The target is a YcfA family protein from Micavibrio aeruginosavorus.

Target sequence: MPTLKHNDMVDILTHDGWKCVGQTGSHEQFKHDAKPNVVTVTNHGPKDIPCGTVRSILKTAGLDNVLKQLQHGASIKQLSKQMAKEMRAHLA

Starting minibinder sequence: LSFLSFASAGNRRFMLRAGRRIMALPTLAERRRLARRAARELYRRLERNRPPGESRANVRRQARFQYRLWLLMIED

Computed backbone of the complex, before any changes:
């Protein structure tokens, strides 16, 4: 599974509709209008997020589909291009 | 629409309209310039309407996220 940085994780959450609603120190809390869970992401700057932490965040966020893609070798760049393709389709 | 669901309906409409305006321009340089200007306007819109429970850092992240999407779209 590829490594993720904080900004990569935040981009994935933002795409799914998660919003940062609070922060205690380096711990940022995210909420989703349609989901009951609170997802906490620790901001350690440019450092890689441990793989176990990535799995935990994505499972709590209900993003098992994203986790599966990462486990099957999808890159962050490929995921970002997919998001941009979705944007372009909505312009038509 | 789960796409761009971090934004209100009005802001989503702005983002889609801006995307169409960007793609209507003939050159990459013009498209990139308009994308940057649209991102600044989106930031102002999000900050002006930021709910009390939403962080200011989140507003910046949402605007940067949309800016990156416009840039990837231009390059595609």
């Amino acid at each position: 599974m590829p490594t993720l940085k904080h900004n990569d994780m935040v981009d994935i959450l933002t795409h799914d509709g998660w919003k940062c609603v609070g922060q205690t120190g380096s711990h940022e809390q995210f909420k989703h209008d349609a989901k009951p869970n609170v997802v906490t992401v620790t901001n350690h700057g440019p450092k890689d997020i441990p793989c176990g932490t990535v799995r935990s965040i994505l499972k709590t966020a209900g993003l098992d589909n994203v986790l599966k893609q990462l486990q099957h070798g999808a890159s962050i760049k490929q995921l970002s291009k997919q998001m941009a393709k979705e944007m372009r389709a909505h312009l038509a | 629409l789960s796409f761009l669901s971090f934004a209100s309906a009005g802001n989503r409409r702005f983002m889609l309209r801006a995307g169409r305006r960007i793609m209507a321009l003939p050159t990459l340089a013009e498209r990139r310039r308009l994308a940057r200007r649209a991102a600044r306007e989106l930031y102002r819109r999000l900050e002006r309407n930021r709910p009390p429970g939403e962080s200011r850092a989140n507003v910046r992240r949402q605007a940067r996220f949309q800016y990156r999407l416009w840039l990837l779209m231009i390059e595609d």

All structures and binding outcomes here are computed predictions, and none has been measured experimentally.

## L69→V

In the binder's third helix, L69 rests against the target's helical residues M83 and A84. L69→V is predicted to weaken binding, so the starting sequence remains the working design.

Valine touches the same residues, and the binder's P51 and E54 pick up contacts around the target's K19. The contacts do not explain the loss, though a shorter, β-branched side chain may fill the site less well and is less suited to a helix.

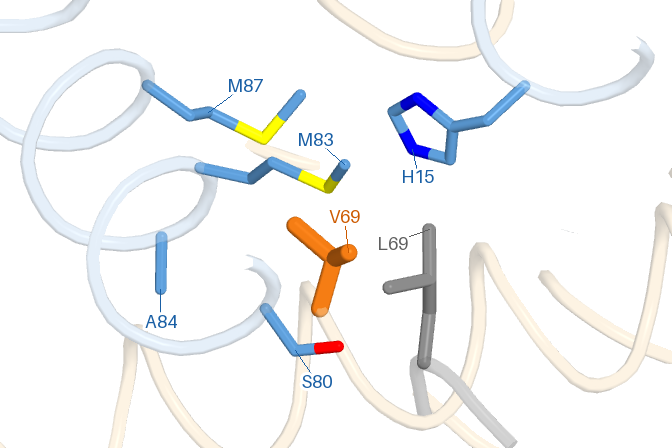
L69→V beside the target's M83, A84 and M87, with the old side chain gray, the new one orange and target residues blue. Throughout, dashed lines are the polar contacts of just the one model drawn; only those that persist from model to model count as bonds in the text.

## S5→N

S5, in the binder's opening loop, only grazes the target's D16, G17 and K19. After S5→N, the binder is expected to hold the target about as tightly as the working design does, and the swap is not kept.

Asparagine just brushes D16 and G17. Exchanging small polar residues probably matters little at this edge.

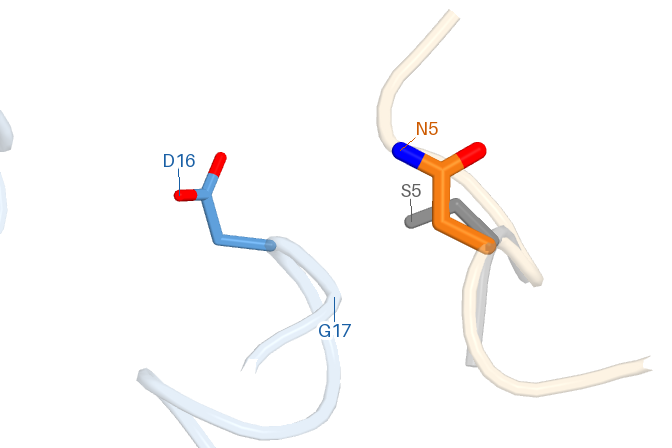
S5→N near the target's D16 and G17.

## E54→F

Here the swap is E54→F, in the loop before the binder's third helix, where glutamate lightly touches the target's K19, C20 and V21. Predicted binding is diminished, and glutamate stays.

Phenylalanine settles against C20. That packing may not make up for removing a negative charge near the positive K19.

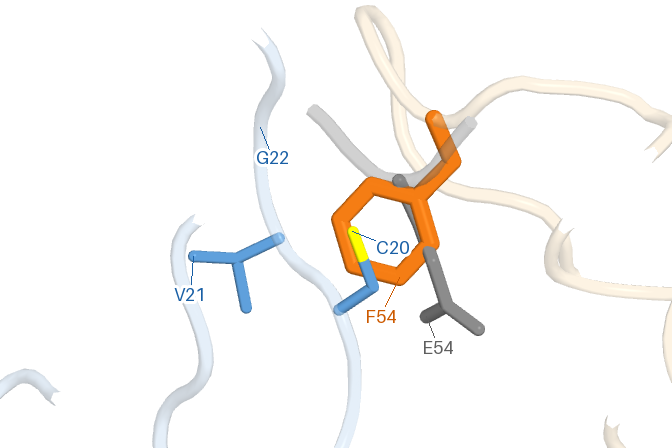
E54→F by the target's C20, V21 and G22, with the old binder laid onto the new pose.

## N58→S

N58, in the binder's third helix, lies against the target's strand residue C20 and hydrogen-bonds to its backbone. The N58→S variant improves modelled binding and becomes the working design.

Serine keeps both interactions, so the contacts give no clear reason for the gain. Its hydroxyl may simply meet the backbone at a better angle.

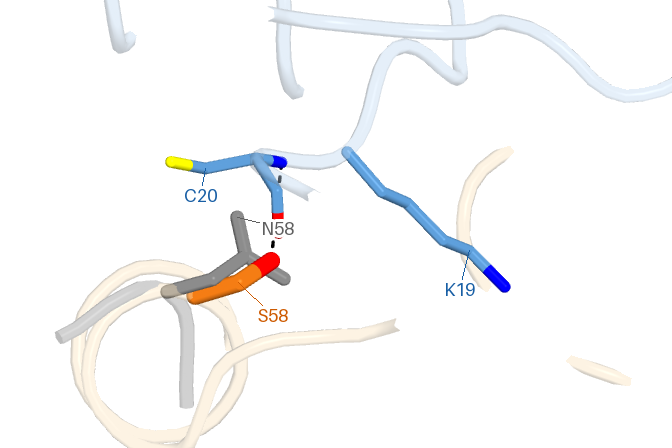
N58→S beside the target's K19 and C20.

## E54→L/L69→M

The binder's E54 now leans on the target's K19, while L69 meets M83, A84 and M87. For the E54→L/L69→M variant, predicted binding is essentially unchanged, and neither swap is kept.

L54 hardly reaches C20, and M69 keeps leucine's partners. Elsewhere, the binder's F3 trades E86 and H90 for H15, and its R20 hydrogen-bonds to the backbone of the target's L91. Both swaps could be harmless, or one could offset the other.

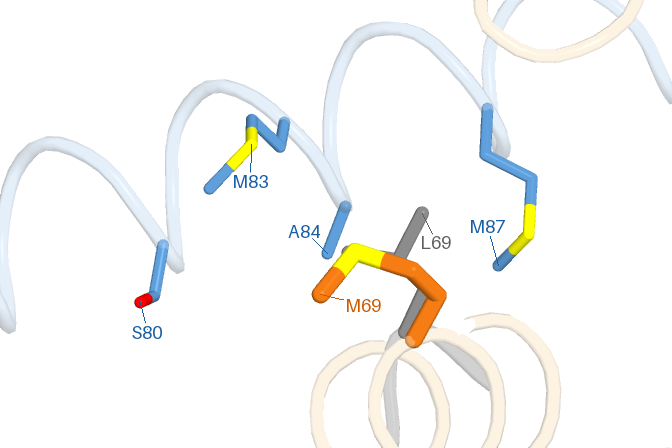
L69→M among the target's S80, M83, A84 and M87.

## S58→E

The binder's S58 touches the target's C20 and hydrogen-bonds to its backbone. When S58→E is introduced, the modelled complex is tighter, and this variant becomes the working design.

Glutamate retains the C20 interactions and also lies along K19. The binder's F6 reaches K19 too, although S55 loses its hydrogen bonds to C20. A longer, acidic side chain plausibly suits the neighboring lysine while preserving the backbone bond that asparagine and serine also made.

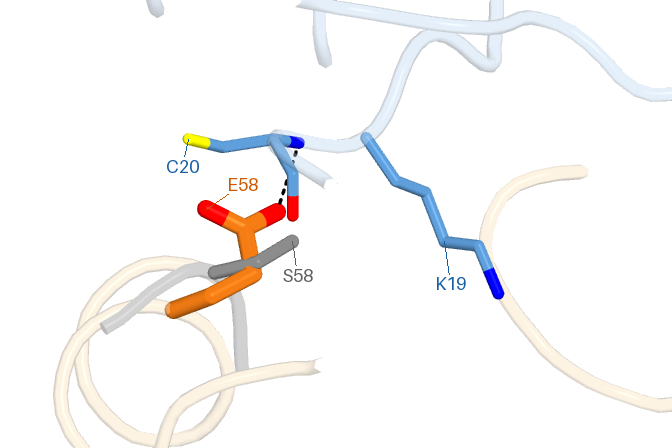
S58→E against the target's K19 and C20.

## F3→Y

F3, in the binder's opening loop, nestles against the target's E86, M87 and H90. F3→Y has no appreciable effect on predicted binding, so phenylalanine stays.

Tyrosine keeps M87 and H90 and exchanges E86 for H15, while the binder's M73 loses a backbone hydrogen bond to the target's R88. The shared aromatic ring probably does most of the work.

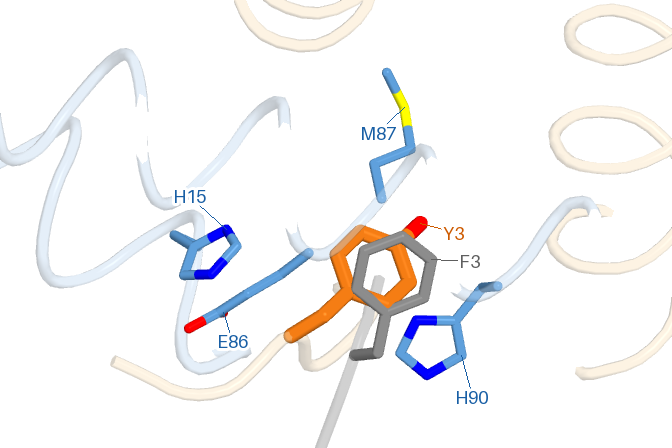
F3→Y among the target's H15, E86, M87 and H90.

## E54→V

In the working design, the binder's E54 now forms a salt bridge with the target's K19. After E54→V, the binder is predicted to hold on far more loosely, and the swap is dropped.

Valine sits against C20 and V21, and the binder shifts. Its F6 and E58 leave K19, and E58 loses the C20 hydrogen bond and approaches the target's like-charged E28. The salt bridge may help hold this region in register, although leucine was tolerated at 54 alongside L69→M, before E58 arrived.

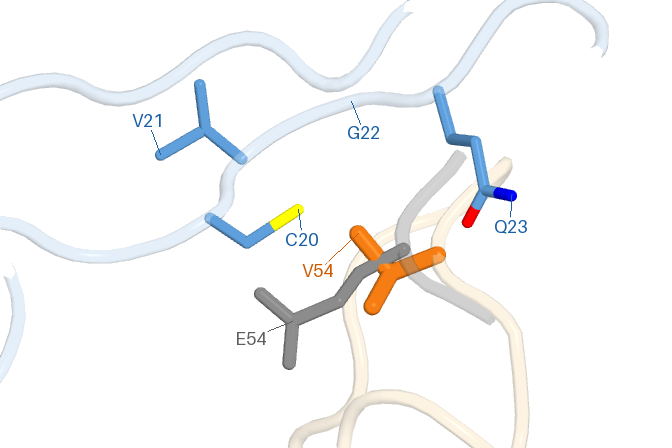
E54→V along the target's C20 to Q23, with the old binder laid onto the new pose.

## L72→M

The swap L72→M falls late in the binder's third helix, where leucine touches the target's S80. Computed binding is essentially unaffected, and leucine stays.

Methionine makes the same contact, and the binder's F6 adds one with the target's G17. Either nonpolar side chain seems adequate here.

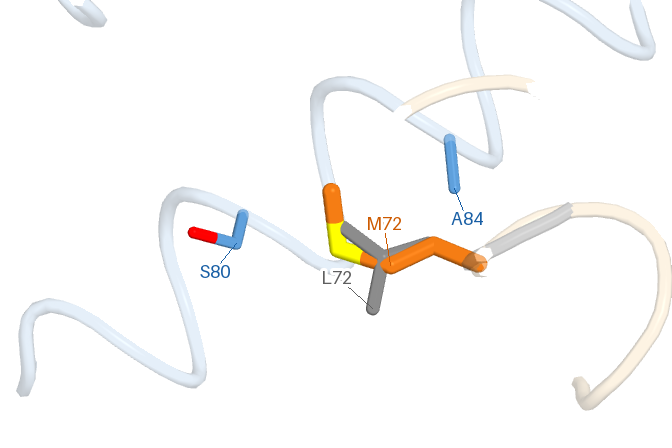
L72→M near the target's S80 and A84.

## L1→Y

L1, at the binder's tip, only skims the target's H90. Relative to the working design, the L1→Y variant does essentially nothing to predicted binding and is set aside.

Tyrosine lies against H15 and hydrogen-bonds to H15 and E86, while the binder's M73 loses its backbone bond to R88. Hydrogen bonds at a flexible end may gain little over those already available from water.

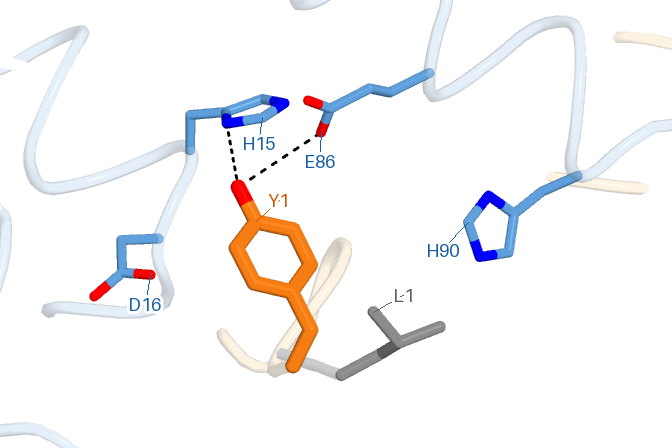
L1→Y among the target's H15, D16, E86 and H90.

## G19→W/M23→D

In the binder's first helix, G19 faintly touches the target's L91, and M23 brushes R88 and L91. For the G19→W/M23→D variant, modelled binding deteriorates, and both swaps are discarded.

W19 only grazes R88 and L91, and D23 finds no lasting partner. The binder's R20 and M73 lose L91, while its L16 moves from H90 to L91. Added bulk or a new charge may disturb this nonpolar patch, but the effects cannot be separated.

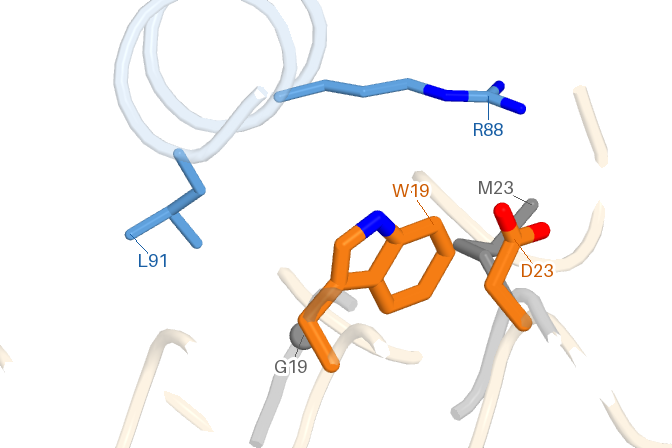
G19→W/M23→D near the target's R88 and L91.

## L1→S

The binder's L1 still has only a glancing contact with the target's H90. When L1→S is introduced, the predicted complex is far weaker, and leucine stays.

The variant has no reliably placed binding arrangement, which so faint a contact cannot explain. Since leucine and tyrosine both serve, a large side chain may help organize the opening loop.

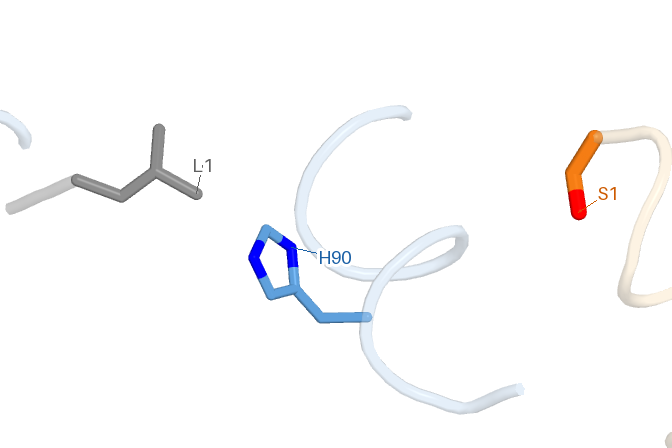
L1→S near the target's H90, with the variant laid onto the earlier design's pose.

## R61→V

R61, in the binder's third helix, lies against the target's V10. R61→V weakens predicted binding and is not carried forward.

Valine also touches V10, but the binder moves: F3 loses the target's E86 and H90, and F6 loses T14, despite new contacts elsewhere. Arginine's length and charge may help set the orientation, since it bridged to the target's E28 in the starting design.

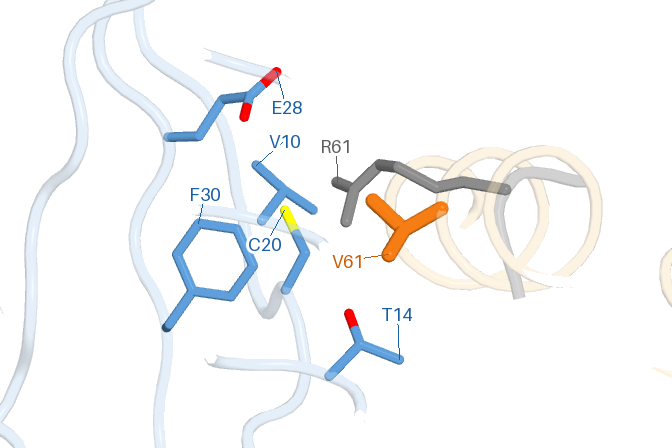
R61→V near the target's V10, T14, C20, E28 and F30.

## E54→Q/R61→K

The binder's E54 pairs with the target's K19, and R61 rests on V10. After E54→Q/R61→K, the binder is expected to grip much more loosely than the working design, which stands.

Q54 scarcely touches C20, and K61 hydrogen-bonds to the target's N7. As with E54→V, the binder's F6 and E58 leave K19, and E58 nears the acidic E28. The resemblance suggests that losing the charge at 54 contributes, but lysine may share the blame.

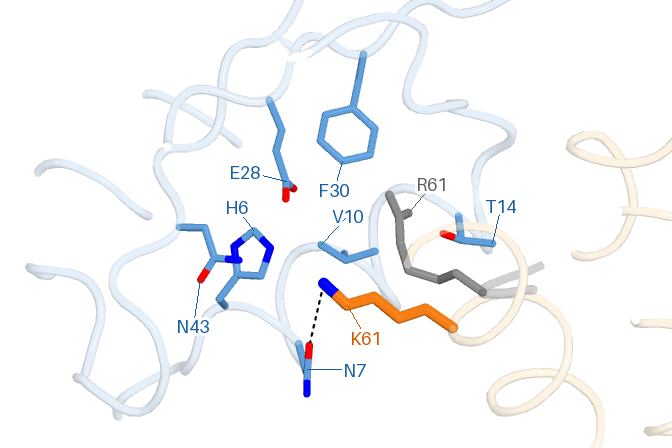
R61→K near the target's N7, V10 and E28.

## D76→F

Here D76→F changes the binder's last residue, which lightly touches the target's R88. Computed binding is greatly diminished, so aspartate stays.

Phenylalanine contacts K81, A84 and R88 and makes a backbone hydrogen bond to R88. However, the binder's M73 loses its own bond to R88, and F3 loses E86. An acid probably suits this positively charged stretch better than a ring does, even one that touches more of it.

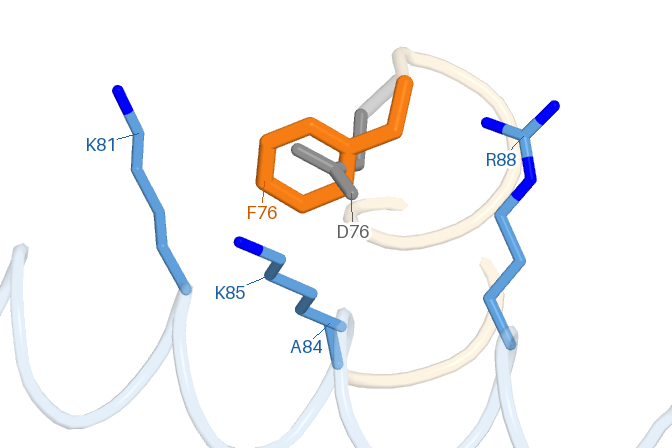
D76→F against the target's K81, A84, K85 and R88.

## M15→A

M15, in the binder's first helix, is only just in contact with the target's M87. The M15→A variant sharply reduces predicted binding and is dropped.

No dependable bound position emerges. The lost contact seems too slight to account for this, so methionine may instead support the binder's own fold.

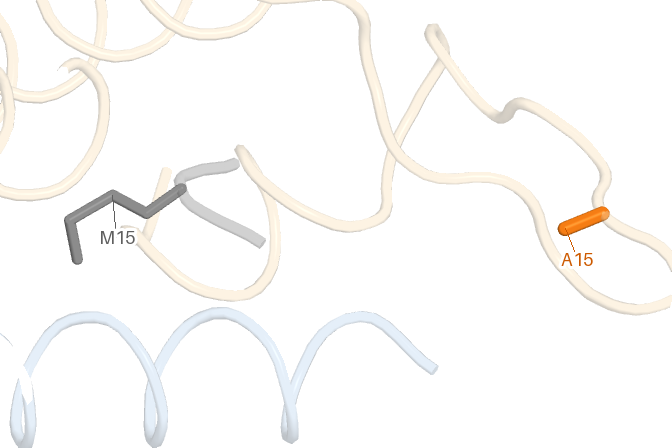
M15→A, with the variant laid onto the earlier design's pose.

## L1→M

The binder's L1 sits at the fringe of the target's H90. For the L1→M variant, predicted binding improves, and it becomes the working design.

Methionine has no persistent target contact in this model, leaving the gain unexplained. The results with leucine, tyrosine and serine are at least consistent with a need for bulk here.

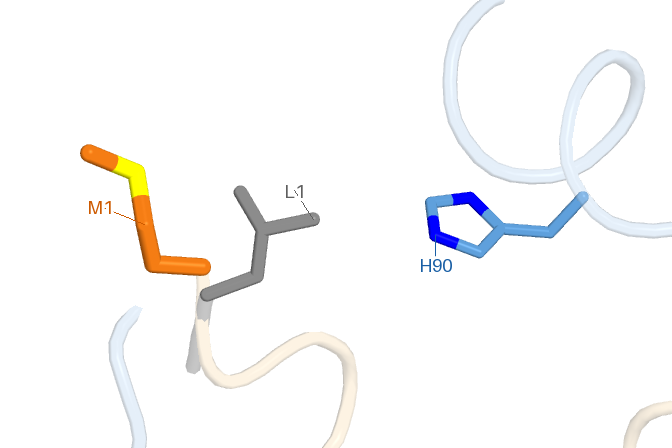
L1→M near the target's H90.

## M73→I

M73, late in the binder's third helix, lies against the target's M87, R88 and L91, with a backbone hydrogen bond to R88. When M73→I is introduced, the modelled complex is weaker, so methionine stays.

Isoleucine keeps all of this and adds A84, while the binder's F65 and Q66 gain contacts with M83 and M87, respectively. The loss is not apparent from the contacts, but flexible methionine may fit more comfortably than a β-branched residue.

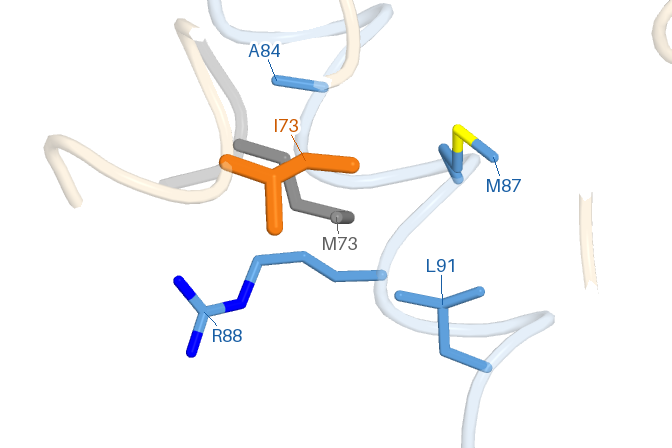
M73→I among the target's A84, M87, R88 and L91.

## Q66→V/R68→K

In the binder's third helix, Q66 grazes the target's M87, and R68 forms a salt bridge with D11. Q66→V/R68→K improves predicted binding, and both swaps are kept.

V66 still only grazes M87, and K68 preserves the bridge. The binder's R61 exchanges V10 for a salt bridge with the target's E28. F6 gains G17 and F65 gains M83, while L69 loses A84. A small resettling of the helix may explain the gain, which cannot be assigned to either swap alone.

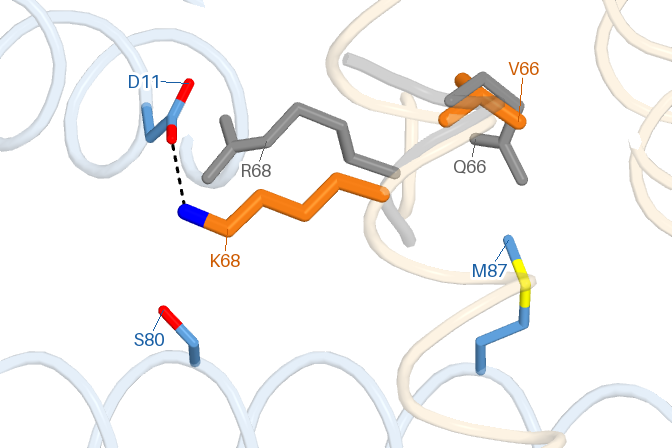
Q66→V/R68→K near the target's D11, S80 and M87.

## What the target favors

The best design carries L1→M/N58→E/Q66→V/R68→K. It has a confidently modelled interface and is predicted to bind far better than the start.

Final sequence: MSFLSFASAGNRRFMLRAGRRIMALPTLAERRRLARRAARELYRRLERNRPPGESRAEVRRQARFVYKLWLLMIED

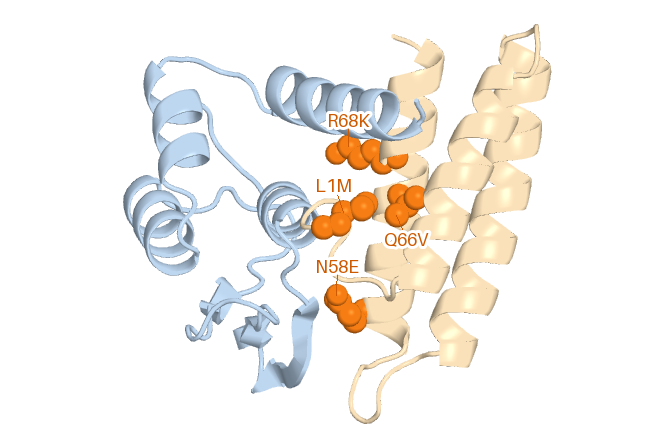
The final complex, with the target pale blue, the binder pale orange and the side chains that differ from the start as orange spheres.

The predictions favor large nonpolar side chains along the target's M83, M87, H90 and L91. The binder supplies F3, L16, F65, L69, W70 and M73, though L16, F65 and W70 were never varied. Phenylalanine or tyrosine serves at binder position 3, and leucine or methionine at 72, beside the target's S80. Methionine is preferred at position 1, which touches H90 in the final model.

Around this patch, the models favor complementary charges. The binder's E54 pairs with the target's K19, R61 with E28, K68 with D11, and D76 with R88. Glutamate is the best residue tried at 58, where it lies along K19 and hydrogen-bonds to the C20 backbone.

The predictions argue against valine at binder positions 61 and 69, isoleucine at 73, phenylalanine at 54 or 76, and the G19→W/M23→D pair. They also disfavor removing the acid at 54 once E58 is present, and shrinking residues 1 or 15, however little these appear to touch the target.